# Minibinder mutations against a CHRD domain-containing protein

The target is a CHRD domain-containing protein from Hypocreomycetidae.

Target sequence: MMRSILAFSLPCGIAMAGAIPPVQHAAGVAAPQDTGLGPFTFTSTYNLIATPDRVVDADSAAAPGEAGAMGFYNYGINSELDIICYNITLMGVTGPYDSPAVTATHIHEAAEGRAGPPRIAFPNPEPADSGPEVIKRSAGCIQGPFTTGIKADGGADTGTGFTLAQIEANPNGFFTDSHTVVSMPGVVRAQLQAGAVGGAGSAAPGSLLPGHGTAPSNAGGCTVQIVAGGAPVTVVCV

Starting binder: SRFERMERRWARLQRVWDRYTRRLLRELRERAGPDGKISRDELDEVQEELAEEYNEEYEEVYYDDDDD

Backbone model:
Amino acid sequence: MMRSILAFSLPCGIAMAGAIPPVQHAAGVAAPQDTGLGPFTFTSTYNLIATPDRVVDADSAAAPGEAGAMGFYNYGINSELDIICYNITLMGVTGPYDSPAVTATHIHEAAEGRAGPPRIAFPNPEPADSGPEVIKRSAGCIQGPFTTGIKADGGADTGTGFTLAQIEANPNGFFTDSHTVVSMPGVVRAQLQAGAVGGAGSAAPGSLLPGHGTAPSNAGGCTVQIVAGGAPVTVVCV
Amino acid sequence: SRFERMERRWARLQRVWDRYTRRLLRELRERAGPDGKISRDELDEVQEELAEEYNEEYEEVYYDDDDD
């Protein structure tokens, strides 16, 4: 009857007890609380172009990433369920990755132009140990609670207590990046700017356009260098 | 579960993202000209020009009730 799709990782014992206990995709389950939208709706989305010129070091000083690199970081968040779906594409990036966290691909908490702790660690785009000519990709979904593998001063993981609603409350207080051996402060970086999901688009945080929270250290703009699959392109921010 | 259904729907978007990426890179290359330079403002303009079509295709693909 129903596709048990990928539900085998959640064995319901005798699948027929009260029908399918994941509730067989819960024929009676209402839409997520407080959204008023249909099932599976994201409460926010983020479609970001990450560039090397935005990278700063641990002291928030400019530390441009890998020349010619570019990243696309696409996220869908459901903050009622604490689920984030990600699609991350890196171009012009020299592997391998390197980070003290559990992975080298993150969302961090900081204002634009500032350093800050990671709050979420994602699977690194693959293939990991490849040259800049090889496009690297990572896609999937994860659900909180989140861990990063980095300890704050009190010994707690920097992801402990973090929720996706915190991103939605202040998207420009977060950035996304990846870290490599050749660019430890980050190979590319973008501040989050939310897009609307399931409703009329908003010009507020969430548009595809970077518009607010531009780092002061780069007020004049820049042209990024891009190495596209099969046909390198150099784009210099000016 | 809802997580698994969201994950499957999210996976449908791969072609949408691939198309957006190819179009973005093409537009950047055309604007960059022979010296390979564009401004941040030009990057932002290309993103804005592509945004409407991306959002439409995203909506069609992710929220399609087929396969659920």

All structures and binding outcomes here are computational estimates, and none has been measured.

## The helix ends and central strand

Are the binder mutations M6L, K37V and Y62L likely to strengthen binding?

Result: Yes, predicted binding improves, and this variant becomes the current lead. In helix 1, L6 keeps methionine's contacts and adds target T41 and N78. In helix 2, L62 trades tyrosine's hydrogen bond to target F40 for a backbone bond to target T41. Strand residue V37 makes no steady contact. The binder shifts, and no mutation earns sole credit.

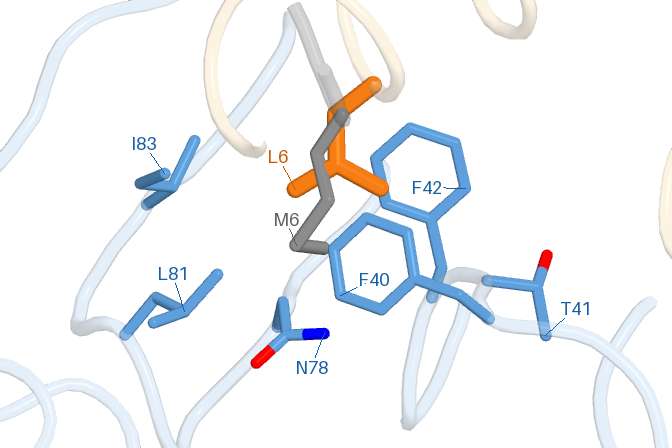
M6L is shown near target F40, F42 and I83, with the old side chain gray, the new orange and the target blue. The close-ups each come from a single predicted structure, whose polar contacts are dashed; a bond that most other predictions lack is treated as absent in the text.

Do Y20Q, R29E, I38M and L43A leave binding increased, decreased or unchanged?

Result: Predicted binding is greatly decreased. No reliable placement emerges, so the cause is uncertain, though alanine may be too short to replace L43 against target M70.

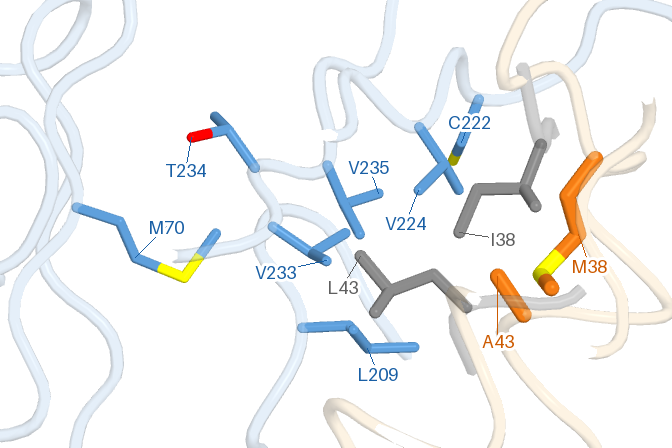
I38M and L43A are shown with target M70, V224 and V235.

Would R2E, I38L and N55E be worth keeping?

Result: No, modelled binding declines. E2 still touches target F40 and L81, and position 38 remains unengaged. E55 loses asparagine's hydrogen bond to the target L208 backbone, a possible contributor.

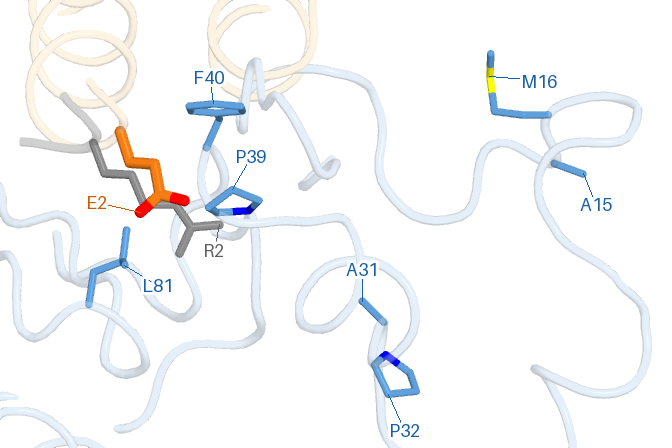
R2E is shown with target P39, F40 and L81.

Do L6V, A51Y, E52Y and E59L leave binding intact?

Result: No, they impair predicted binding. The shorter V6 gives up target F40, T41 and N78, suggesting an underfilled site. Y51 reaches no new partners, Y52 loses target L209, and L59 makes no lasting contact.

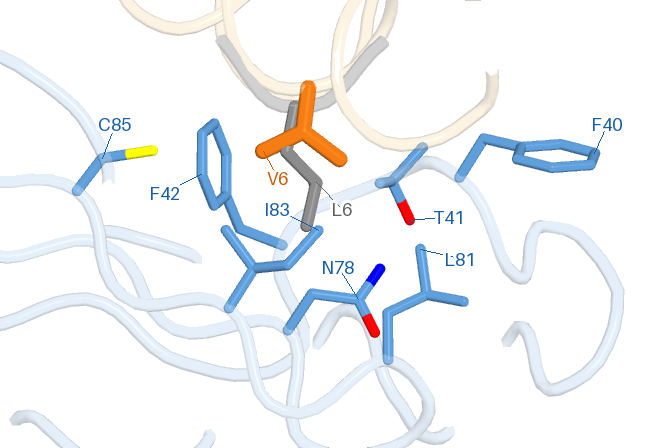
L6V is shown with target F40, F42 and I83.

Does binding rise after R40L, L43F, E56D and Y58V?

Result: No, computed binding falls sharply. Leucine cannot reproduce R40's salt bridge to target D53, nor valine Y58's hydrogen bonds to target T45 and N47. These losses may outweigh F43's added contact with target F8. Position 56 stays off the interface.

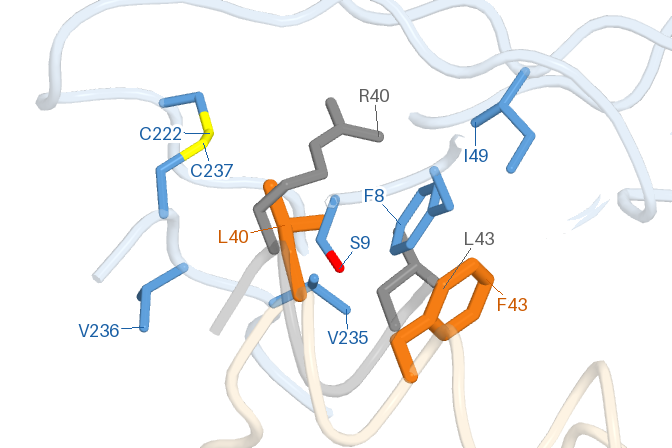
R40L and L43F are shown with target F8, C222 and V235.

## The aromatic faces of the helices

Are W10L, Q14L and L28I tolerated without loss of affinity?

Result: Yes, predicted affinity is about unchanged, and the current lead stays. W10 lies across target strands, including N74 and Y86, whereas L10 touches only target F40. The binder moves, L14's backbone bonds to target N87, and position 28 exchanges target I226 for F72. This rearrangement may compensate for the missing ring.

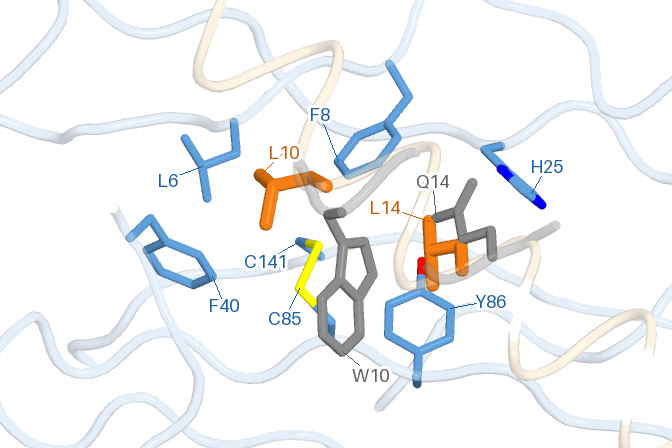
W10L and Q14L are shown near target F40 and Y86, with the old binder laid onto the new pose.

Are E48Y, Y58F and Y63L likely to strengthen binding?

Result: No, the prediction is neutral. Y48 leaves target L209, and L63 only grazes target T41. F58 loses tyrosine's hydrogen bonds but rests against target T45, so the hydroxyl appears dispensable here.

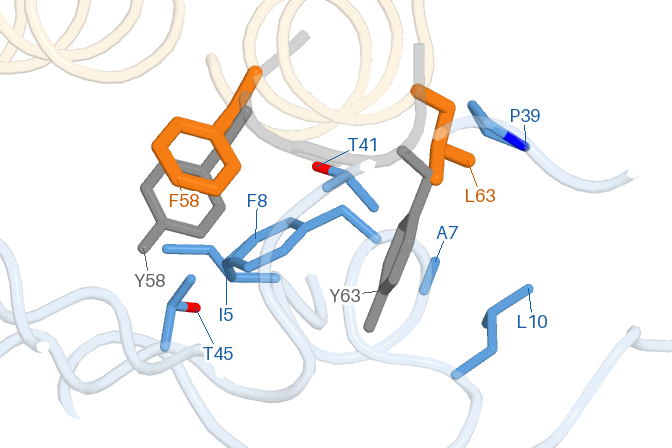
Y58F and Y63L are shown with target P39, T41 and T45.

Is binding increased, decreased or unchanged by W10I, W17Y and G36T?

Result: Modelled binding is greatly decreased. Both tryptophans previously lay against target strands, while loop residue G36 made no steady contact. The variant finds no dependable pose. Since an earlier variant tolerates losing W10, the cause could be isoleucine's shape, the other mutations or their combination.

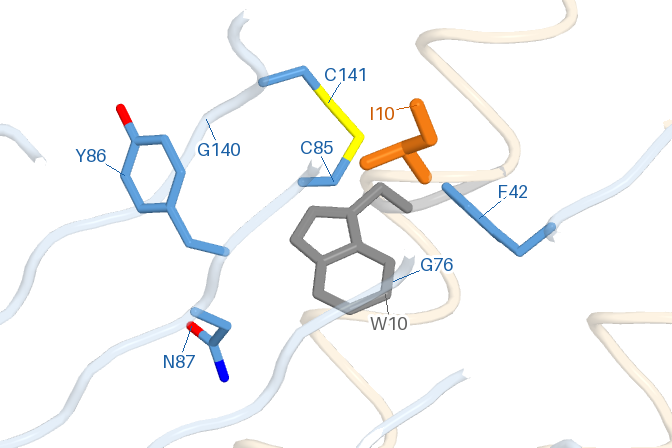
W10I is shown near target F42, C85 and Y86, with the variant laid onto the earlier pose.

If R9K, V37K and L62Q were adopted, would they be worth keeping?

Result: No, expected binding declines. K9 keeps arginine's hydrogen bond to target F40, K37 reaches target V236, and Q62 bonds to target F42 instead of T41. As the binder shifts, D18 loses its salt bridge to target R137, which may contribute.

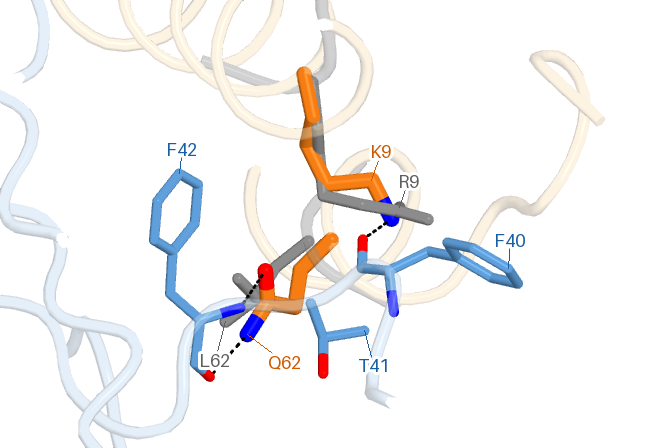
L62Q and R9K are shown near target F40, T41 and F42, with the old binder laid onto the new pose.

## The strand and flanking helices

Do I38W, E48W and E59F leave binding intact?

Result: Yes, predicted binding is essentially untouched. Previously unengaged, position 38 now meets target V224 and I226. W48 retains target L209, and F59 finds target P205. Losses elsewhere, including W17 against target N87, may offset these gains.

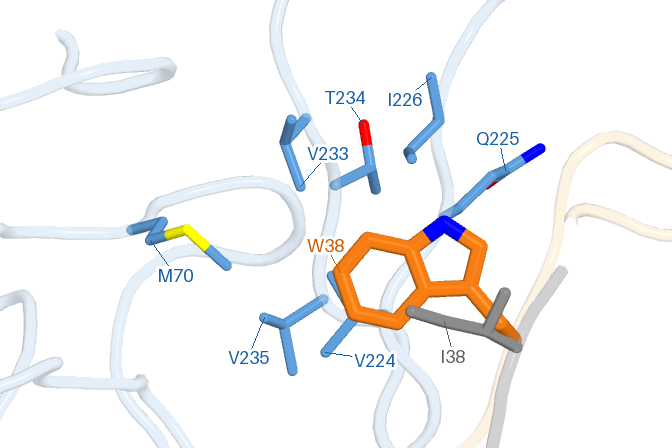
I38W is shown with target V224 and I226.

Does binding rise after L6I, R9Q, D64E and D65N?

Result: No, computed binding falls. I6 loses the same contacts as V6, suggesting that branching near the backbone fits poorly here. Q9 also loses the hydrogen bond to target F40, while the tail mutations make no steady contact.

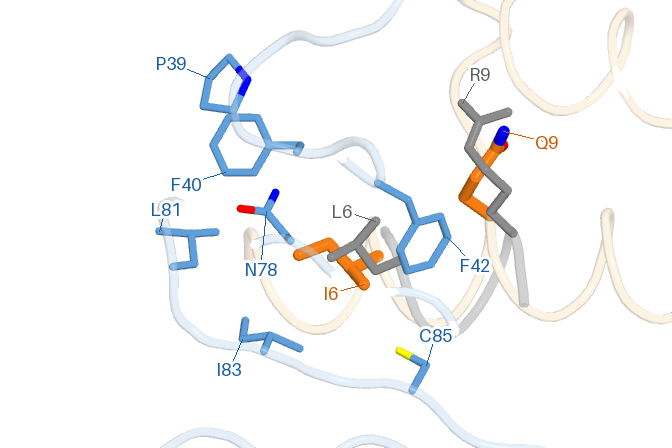
L6I and R9Q are shown with target F40, F42 and I83.

Are R2N, F3L, I38R and Y58R tolerated without loss of affinity?

Result: No, much predicted affinity is lost. L3 keeps target I83 but loses target C141 through Q143. R58 still bonds to target T45 but lacks the ring's packing against target G206 and L208. Positions 2 and 38 behave as before, so reduced aromatic packing is a plausible cause.

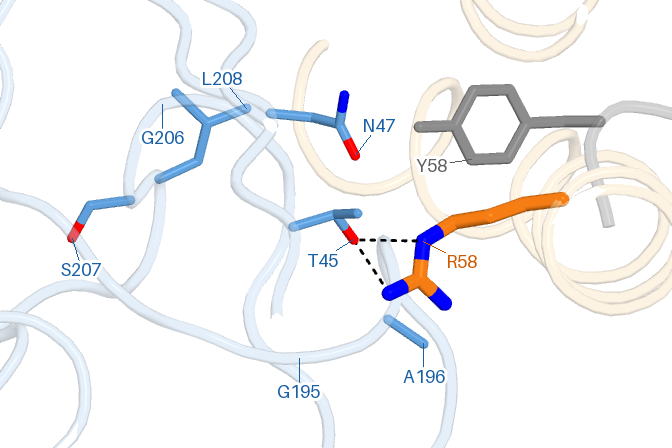
Y58R is shown with target T45, N47 and L208.

Are V37K, R40K, N55D and Y63N likely to strengthen binding?

Result: No, they are predicted to weaken it greatly. K37 meets target V236, and position 40 leaves target T51 and D53 for a backbone bond with that valine. D55 loses the bond to target L208 and N63 loses target T41, suggesting that helix 2 sits less well.

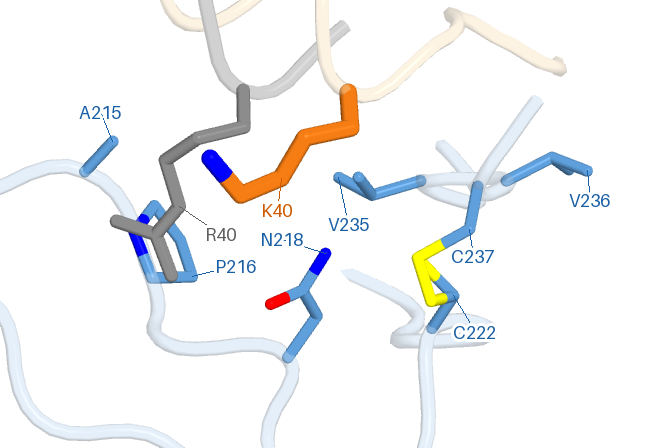
R40K is shown with target N218, V236 and C237.

Do L43F, E52I and Y58H leave binding increased, decreased or unchanged?

Result: Modelled binding is about unchanged. F43 adds target I49 and V224, while I52 loosens from target L209. H58 preserves packing against target G206 and L208, suggesting that another ring can replace tyrosine.

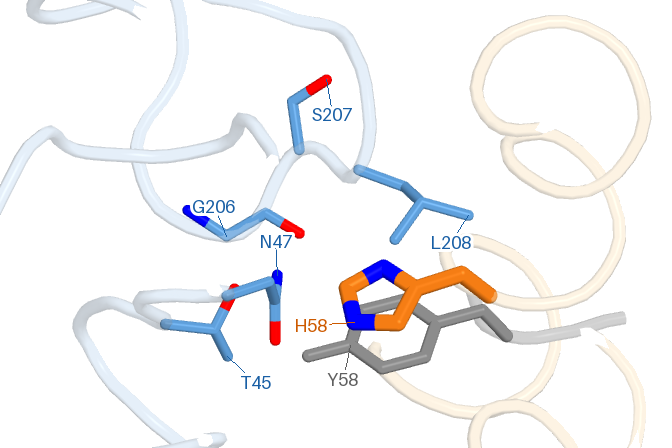
Y58H is shown with target T45, G206 and L208.

Would R2E, F3L, S39V and N55R be worth keeping?

Result: Not especially; predicted binding barely changes. Contacts at positions 2 and 39 are unaltered, L3 again retains only target I83, and R55 trades the bond to target L208 for contact with target A204. Neither F3 nor N55 therefore seems indispensable.

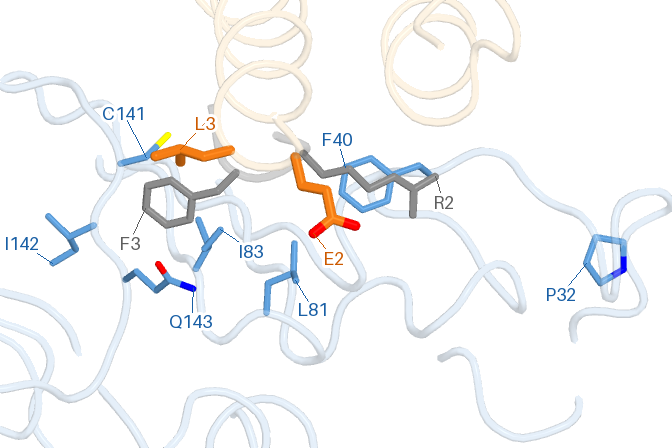
R2E and F3L are shown with target F40, L81 and I83.

Do R9K, I38L, R40K and L43F leave binding intact?

Result: Yes, and predicted binding improves, making this the current lead. Unlike I38, L38 nestles against target V233 and V235 and pairs its backbone with target T234 and V236. K40 leaves target D53 and also bonds to target V236. F43 keeps target M70 and adds target A215, I226 and V235, while K9 loses the bond to target F40.

Strand pairing backed by hydrophobic packing may explain the gain. Each mutation has appeared in a variant that brought no improvement, so context seems to matter.

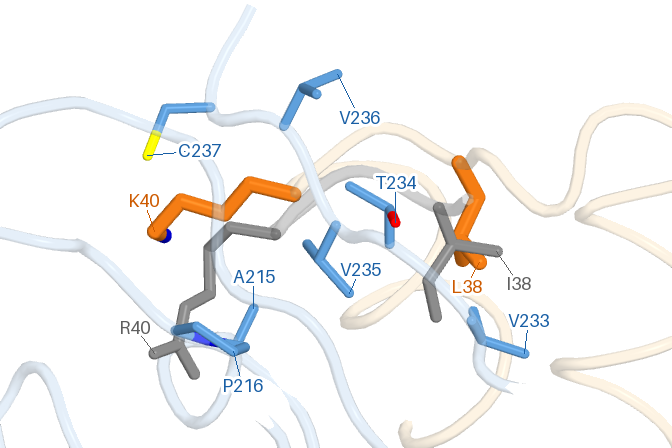
R40K and I38L are shown with target P216, V233, V235 and V236.

Does binding rise after F3L, W17Y and N55E?

Result: No, computed binding falls. Y17 keeps tryptophan's neighbors but loses its hydrogen bond to target N74, and L3 only brushes target I83 and C141. Either loss may matter. E55 retains the bond to target L208.

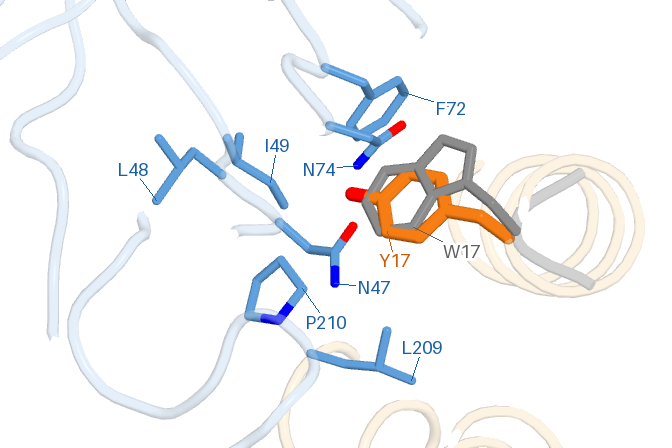
W17Y is shown with target F72, N74 and P210.

Are F43Y, Y58K, E59L and L62M tolerated without loss of affinity?

Result: No, predicted affinity drops. Y43 leaves phenylalanine's hydrophobic site for target L209, perhaps because a hydroxyl is costly to bury. K58 makes hydrogen bonds but loses the ring's packing. L59 moves from target L208 to A200, and M62 adds target T45.

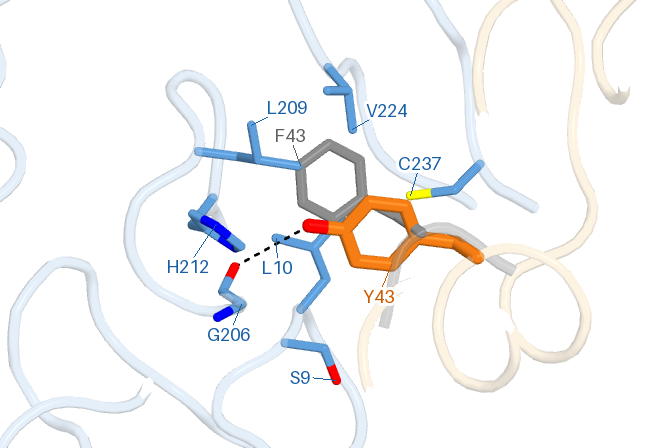
F43Y is shown near target L209 and V224, with the old binder laid onto the new pose.

## The whole interface

The best design carries M6L, R9K, K37V, I38L, R40K, L43F and Y62L, and is predicted to bind far better than the start.

Final binder: SRFERLERKWARLQRVWDRYTRRLLRELRERAGPDGVLSKDEFDEVQEELAEEYNEEYEEVLYDDDDD

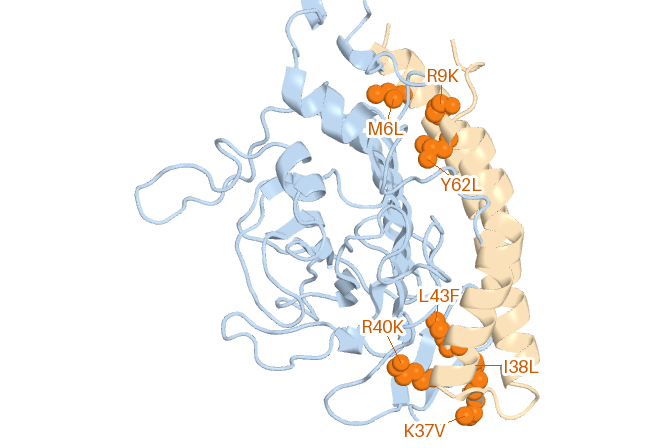
The final complex shows the target in pale blue, the binder in pale orange and the mutated side chains as orange spheres.

What does this target want? Around target F40 and F42, the predictions favor leucine at binder positions 6 and 62. Across the target's strands they favor aromatic F3, W10 and W17, although some variants absorb the loss of F3 or W10. Beside target V233 through V236, they favor backbone pairing supported by binder L38, K40 and a nonpolar ring at 43. Near target L208, binder position 58 does best with a ring.

The predictions discourage valine or isoleucine at binder position 6, tyrosine at 17, acidic residues at 55, and valine, arginine or lysine at 58. Because every variant combines mutations, each of these preferences remains an inference.